Student: A phenylalanine on a strand of the target, a BLUF domain-containing protein from Alteromonas, lies against two loops of this nanobody.

The target: MFRLIYVSDVNQDLLDSDALASLLTKARKNNAELDLTGMLLCDYVNFFQVLEGDEQQVRKLFDVIKRDQRHTNVVIVAEESCSDRLFGQWRMGFSSLENVDKQDLSRLNAEEAKALAATYANFHEKS

The starting nanobody: QVQLQESGGGLVQAGGSLRLSCAASGITISNSLMAWYRQTPGKQRERIAIIFGSSRTSYVDSVKGRFTISRDDAKNTMYLQMNSLIPEDTAVYYCNLLAPTFESIGLFWGRGTQVTVSS

This is the structural model for those sequences.
Amino acid sequence: MFRLIYVSDVNQDLLDSDALASLLTKARKNNAELDLTGMLLCDYVNFFQVLEGDEQQVRKLFDVIKRDQRHTNVVIVAEESCSDRLFGQWRMGFSSLENVDKQDLSRLNAEEAKALAATYANFHEKS
Amino acid sequence: QVQLQESGGGLVQAGGSLRLSCAASGITISNSLMAWYRQTPGKQRERIAIIFGSSRTSYVDSVKGRFTISRDDAKNTMYLQMNSLIPEDTAVYYCNLLAPTFESIGLFWGRGTQVTVSS
Repeated sequence: MFRLIYVSDVNQDLLDSDALASLLTKARKNNAELDLTGMLLCDYVNFFQVLEGDEQQVRKLFDVIKRDQRHTNVVIVAEESCSDRLFGQWRMGFSSLENVDKQDLSRLNAEEAKALAATYANFHEKS
Repeated sequence: QVQLQESGGGLVQAGGSLRLSCAASGITISNSLMAWYRQTPGKQRERIAIIFGSSRTSYVDSVKGRFTISRDDAKNTMYLQMNSLIPEDTAVYYCNLLAPTFESIGLFWGRGTQVTVSS
């Protein structure tokens, strides 16, 4: 199983609740068909997204994601082989990010990105 | 059942102030996206303010500097402080929440509260 984490710059002109709901609806449908899971985090400036599943399917989906007009400057910040999903109950989850002003999401290294993903996985597991 | 309840609307003279509240029940608002929209007759709903988490905010130009969105997670409530009101602010104001669950997209709307600004 494969996990990919990317960070991107939000297109704030296109960001509203209907646009995000539409994005999540489409992502959940596609992920159900491809047996993918993930989480989308947003802090108004950046998206941070985790995608999990079969490597070929994750990479194929990521190519589509890169072309989405709702963000720019899409950068992969972590890739790993994994035995278990962090977000196995989520076809695509969503949370607003907090307390990331102290750390620029666009400058995360792989270990920081994995730690952030794990923090949100643990938060939702306990909830 | 998730519900959003707006309050604080009403009639106010130009130059005045109002504070709108949106109380959520059936869902915790922490780590969700919340927004205020408004709609005048014959126009599409317009997002006027959005809040990510507790402090990240954005406003449309027409309200910037006059309106302030905020939230109090302990009270499960979002607010819109509206100052220096002008007749063009007359509209129905809607609370909006995006908080996905395993089973649903989690997009919720309040029923709206009328704000009328007289000259």

What surrounds that residue?

Tutor: It is target F94, touched by binder L33, L98 and P100. CDR3 also covers the target helix around A21 and R28, while CDR2 meets target Y44 and S96. Numbering is sequential along each chain, and every swap is in the binder. All structures and binding effects here are computed, not measured.

Student: What do P100L and L107P do?

Tutor: They are predicted to weaken binding greatly. Binder P100 lay against target F94, and L107 against target S17 and A21. The mutant cannot be placed reliably, so contacts offer no explanation, and the starting design remains the incumbent.

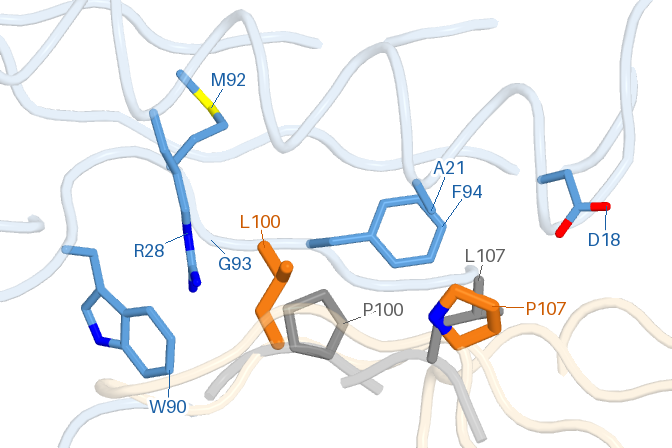
P100L and L107P near target A21, R28 and F94, with old side chains gray, new ones orange and target residues blue. These views use one predicted model apiece and draw its polar contacts as dashes; the text counts only contacts that most of the models share.

Student: And S55H, R56N and P100V?

Tutor: A large predicted gain makes this the incumbent. Binder R56 formed a salt bridge with target D101. The shorter N56 instead touches target D43 and hydrogen-bonds to S96 and the L97 backbone. Binder H55 grazes target E98, and binder V100 keeps the F94 contact. Binder F52 gains target F94 and S95, while CDR1 loses its bonds to S96. The compact amide may suit this strand edge, though no swap is isolated.

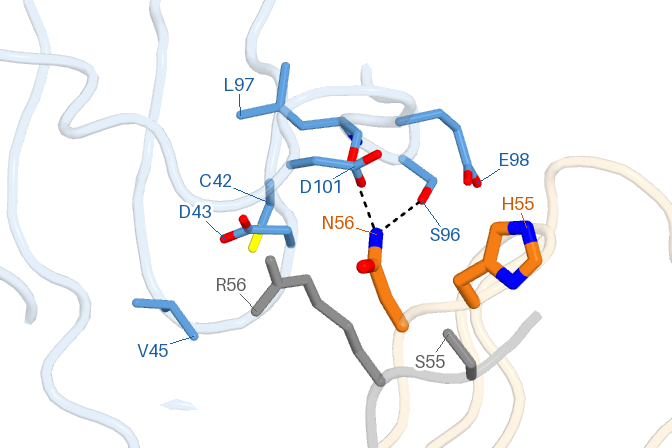
R56N and S55H beside target D43, S96, L97, E98 and D101.

Student: How about T101D with L107F?

Tutor: Predicted binding is sharply reduced. Binder T101 bonded through its backbone to target R28, and L107 rested on target S17 and D18. An acid near arginine sounds attractive, but the mutant has no dependable pose to examine.

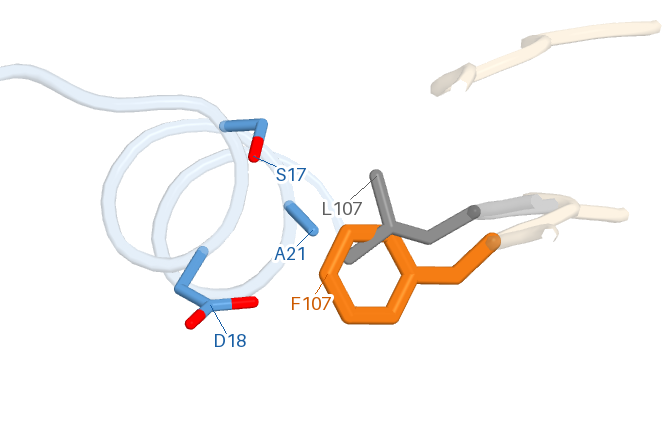
L107F beside target S17, D18 and A21.

Student: What of F52W, S54H and V100M?

Tutor: They bring a large predicted loss. Binder W52 adds target L20 and Y44 but gives up S95, H54 keeps the backbone bond to target E98, and M100 spreads from F94 to target L24, R28 and W90. Binder S58 loses its bond to target Q12. The bulkier side chains touch more, but perhaps fit less well.

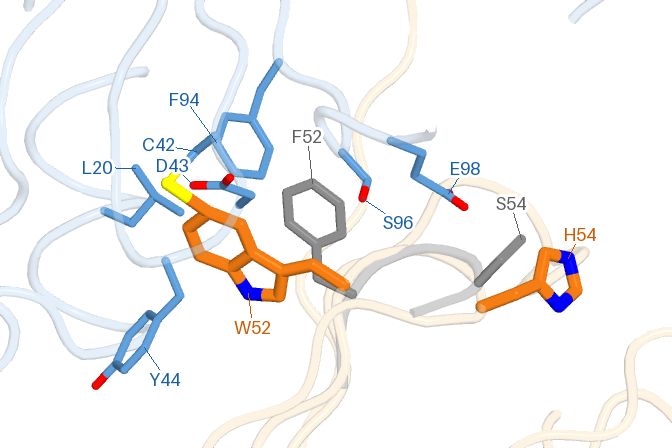
F52W and S54H with target L20, Y44, F94, S96 and E98.

Student: L33H and E103D?

Tutor: These are predicted to strengthen binding, and both join the incumbent. Binder L33 leaned on target F94, whereas H33 sits against target L20 and Y44 and hydrogen-bonds to the tyrosine. Binder 103 only brushes target R28 either way. Histidine, with a flat face and polar edge, is the likelier contributor.

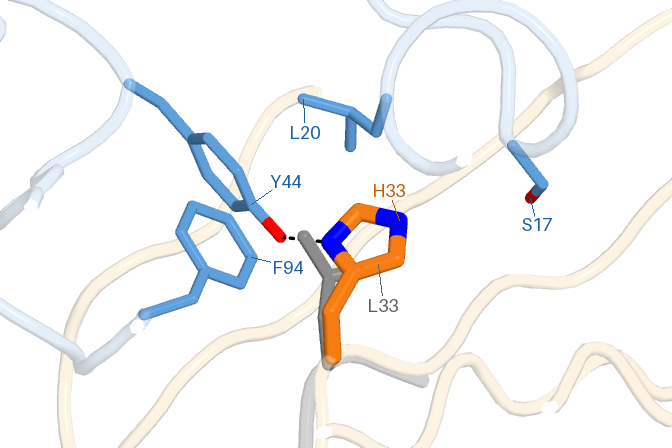
L33H among target S17, L20, Y44 and F94.

Student: What happens with I105L and L107Q?

Tutor: Predicted binding drops steeply. Binder I105 spanned target A21, L24, T25 and R28, while L105 reaches only A21. Binder Q107 trades packing against target S17 and D18 for a hydrogen bond to D18, and F52 loses target F94 and S95. Poorer nonpolar coverage of the helix may be the cost.

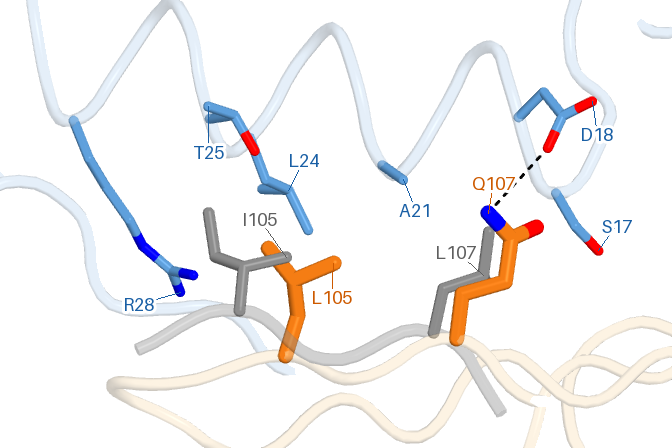
I105L and L107Q along target S17, D18, A21, L24, T25 and R28.

Student: And S54K with G106D?

Tutor: Predicted binding is improved, giving a new incumbent. Binder K54 keeps serine's backbone bond to target E98, and binder 106 makes no lasting contact before or after. Elsewhere, binder I50 gains target L15, and H55 gains target V100 and a backbone bond to E98. Lysine may complement this acidic loop, but no salt bridge appears, so the effect could be indirect.

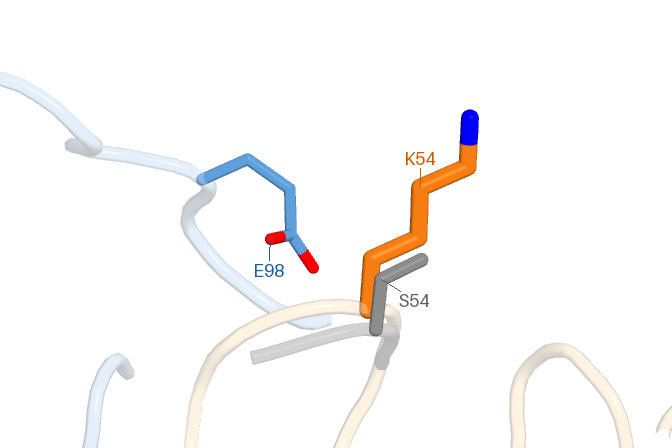
S54K beside target E98.

Student: What about N31F and F52L?

Tutor: The result is a predicted loss. Binder F31 settles against target F123, which asparagine only skimmed. Binder L52 keeps most of phenylalanine's partners and adds a backbone bond to target Y44, but loses S95. Binder H55 lets go of target E98 and V100, and L98 of target F94. The peripheral gain apparently cannot repay these losses.

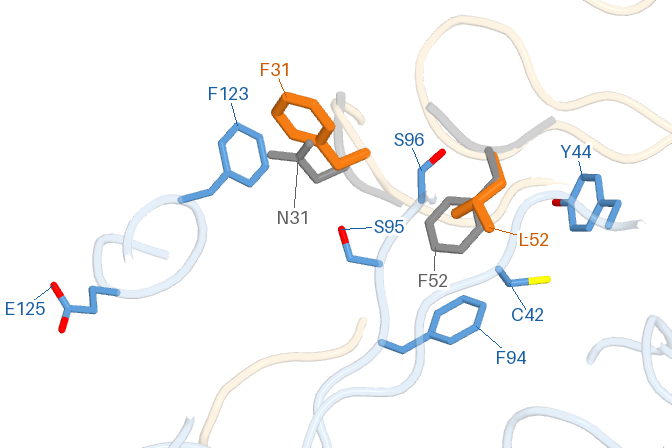
F52L and N31F with target C42, Y44, F94, S95, S96 and F123.

Student: G53I and L98F?

Tutor: Predicted binding is greatly reduced. Binder G53 lay lightly against target S96 and E98, and binder L98 nestled among target L20, A21 and F94. Either larger side chain might crowd its site, but without a trustworthy pose that is a guess.

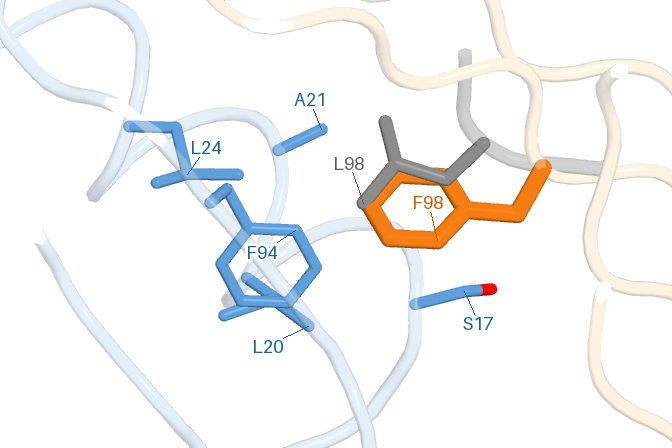
L98F near target L20, A21, L24 and F94.

Student: How do I27Y, N96Q and I105V fare?

Tutor: They are predicted to weaken binding. Binder Y27 makes only a glancing new contact with target K126, and Q96 keeps asparagine's bond to target S17. The smaller V105 holds target A21, L24 and R28 but misses T25. Binder I50 and H55 also lose contacts, so the helix may be only part of the story.

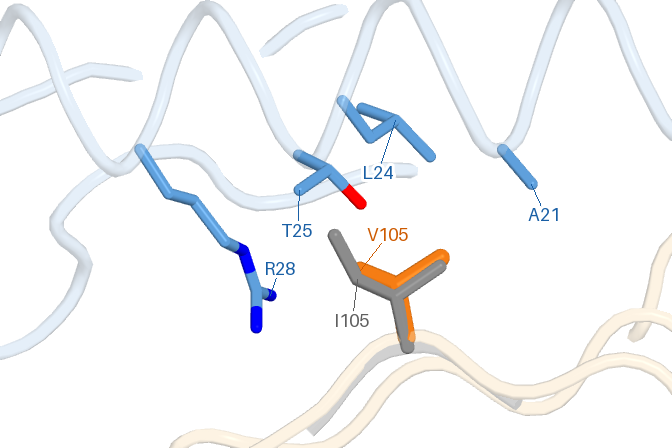
I105V against target A21, L24, T25 and R28.

Student: And F52L paired with N56K?

Tutor: That is a large predicted loss. Binder L52 loses target S95 and the backbone bond to S96. Binder K56 still touches target D43, but loses Y44 and the hydrogen bonds to S96 and L97. The earlier F52L mutant kept N56 and suffered less, which hints that the amide matters, although the accompanying swaps differ.

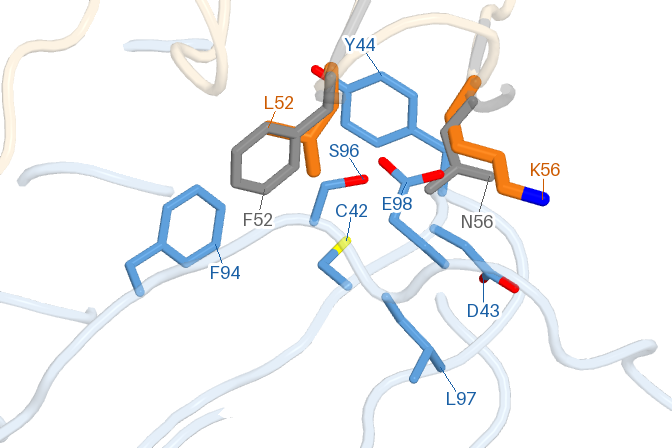
F52L and N56K with target D43, Y44, F94, S96 and L97.

Student: What do F52V and H55N give?

Tutor: Predicted binding falls heavily. Of phenylalanine's partners, binder V52 retains only target S96, and N55 loses histidine's hold on target E98 and V100. Binder R47 also loses its salt bridge to target D16. Valine seems too short to bridge target C42, Y44 and F94.

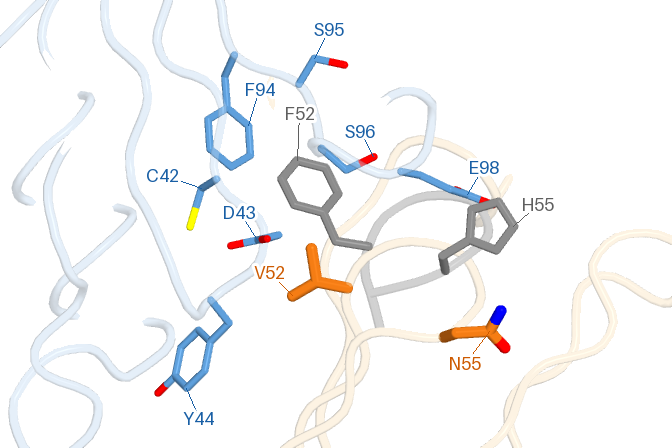
F52V and H55N near target C42, Y44, F94, S96 and E98.

Student: F52Y with V100M?

Tutor: The pair is predicted to weaken binding severely. Both binder residues previously touched target F94, and the mutant has no credible placement. Tyrosine adds just a hydroxyl, which might be awkward to bury, but V100M also appeared in an earlier large loss and could be responsible.

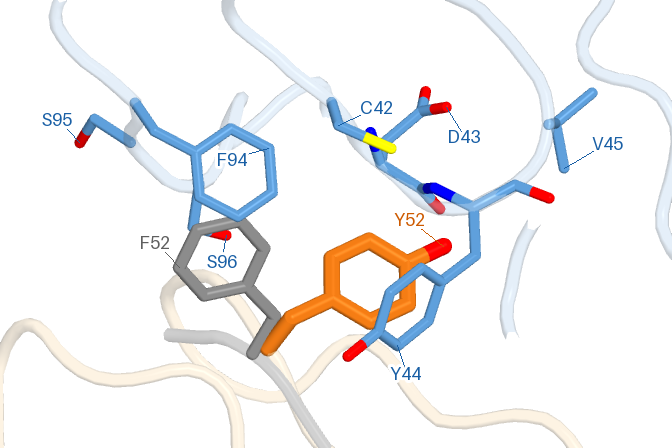
F52Y laid onto the incumbent's pose, among target C42, Y44, F94 and S96.

Student: What about N56A and I105L?

Tutor: Predicted binding is much reduced. Binder A56 cannot make asparagine's side-chain hydrogen bonds and leaves the target, while L105 keeps target A21 and L24 but loses T25 and R28. The pose shifts, with binder F102 gaining target M39, F87 and G93, and H33 losing target L20 and Y44. Loosening both CDR2 and CDR3 may let the nanobody slide.

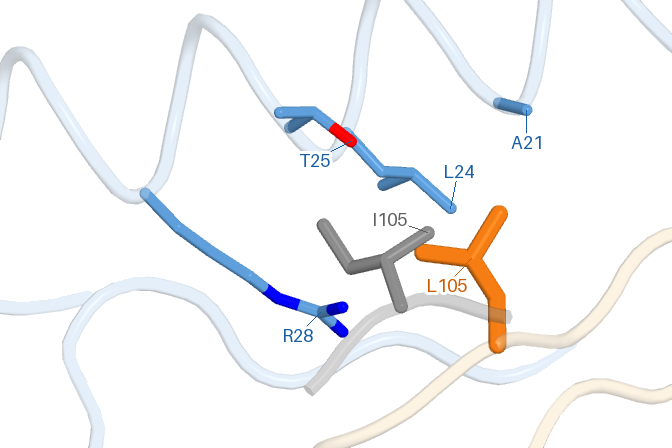
I105L beside target A21, L24, T25 and R28.

Student: And I51V, F52Q and G53E?

Tutor: They give a large predicted loss. Binder I51 made a backbone bond to target Y44, F52 lay between target C42, Y44 and F94, and G53 skirted target S96 and E98. Polar glutamine and an acid near E98 both look unsuitable, but the pose is too uncertain to tell.

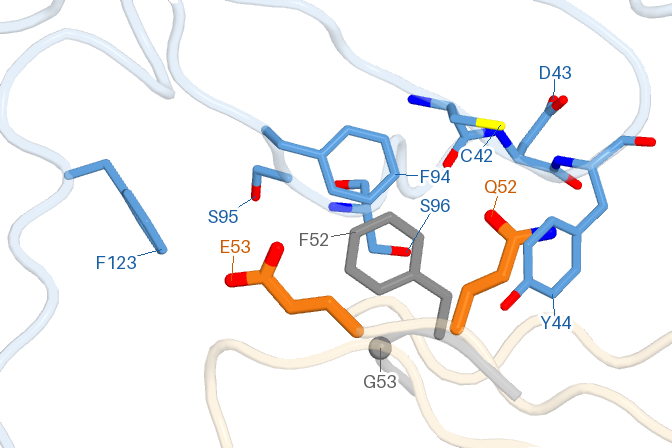
F52Q and G53E laid onto the incumbent's pose, near target C42, Y44, F94 and S96.

Student: Which design comes out best?

Tutor: The incumbent carrying L33H, S54K, S55H, R56N, P100V, E103D and G106D. Its modelled interface is confident, and predicted binding is far better than at the start.

Its sequence: QVQLQESGGGLVQAGGSLRLSCAASGITISNSHMAWYRQTPGKQRERIAIIFGKHNTSYVDSVKGRFTISRDDAKNTMYLQMNSLIPEDTAVYYCNLLAVTFDSIDLFWGRGTQVTVSS

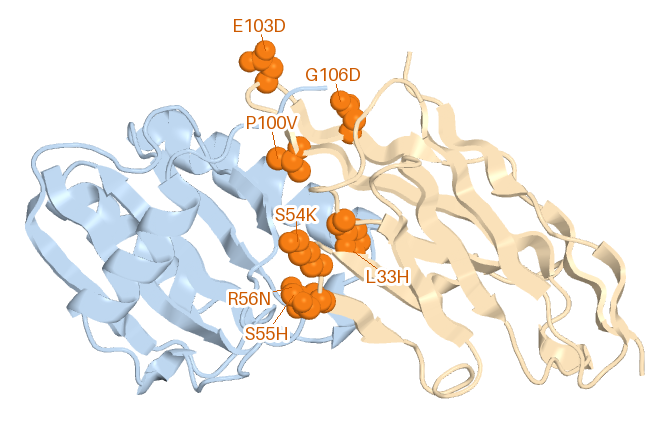
The final complex, with the target pale blue, the binder pale orange and side chains that differ from the start as orange spheres.

Student: So what does this target want?

Tutor: The predictions favor nonpolar side chains around target F94, namely binder F52, L98 and a compact V100. They favor binder H33, a polar ring, against target Y44, a short amide at binder 56 for target S96 and L97, and binder K54 and H55 by target E98. The helix appears to want isoleucine at binder 105 and leucine at 107, with binder Y37, R47 and N96 supplying polar contacts to target D16 and S17.

They disfavor replacing binder F52, N56, I105 or L107, enlarging G53 or L98, and putting methionine at binder 100. Since swaps always came in groups, these preferences are inferences, firmest where several mutants agree.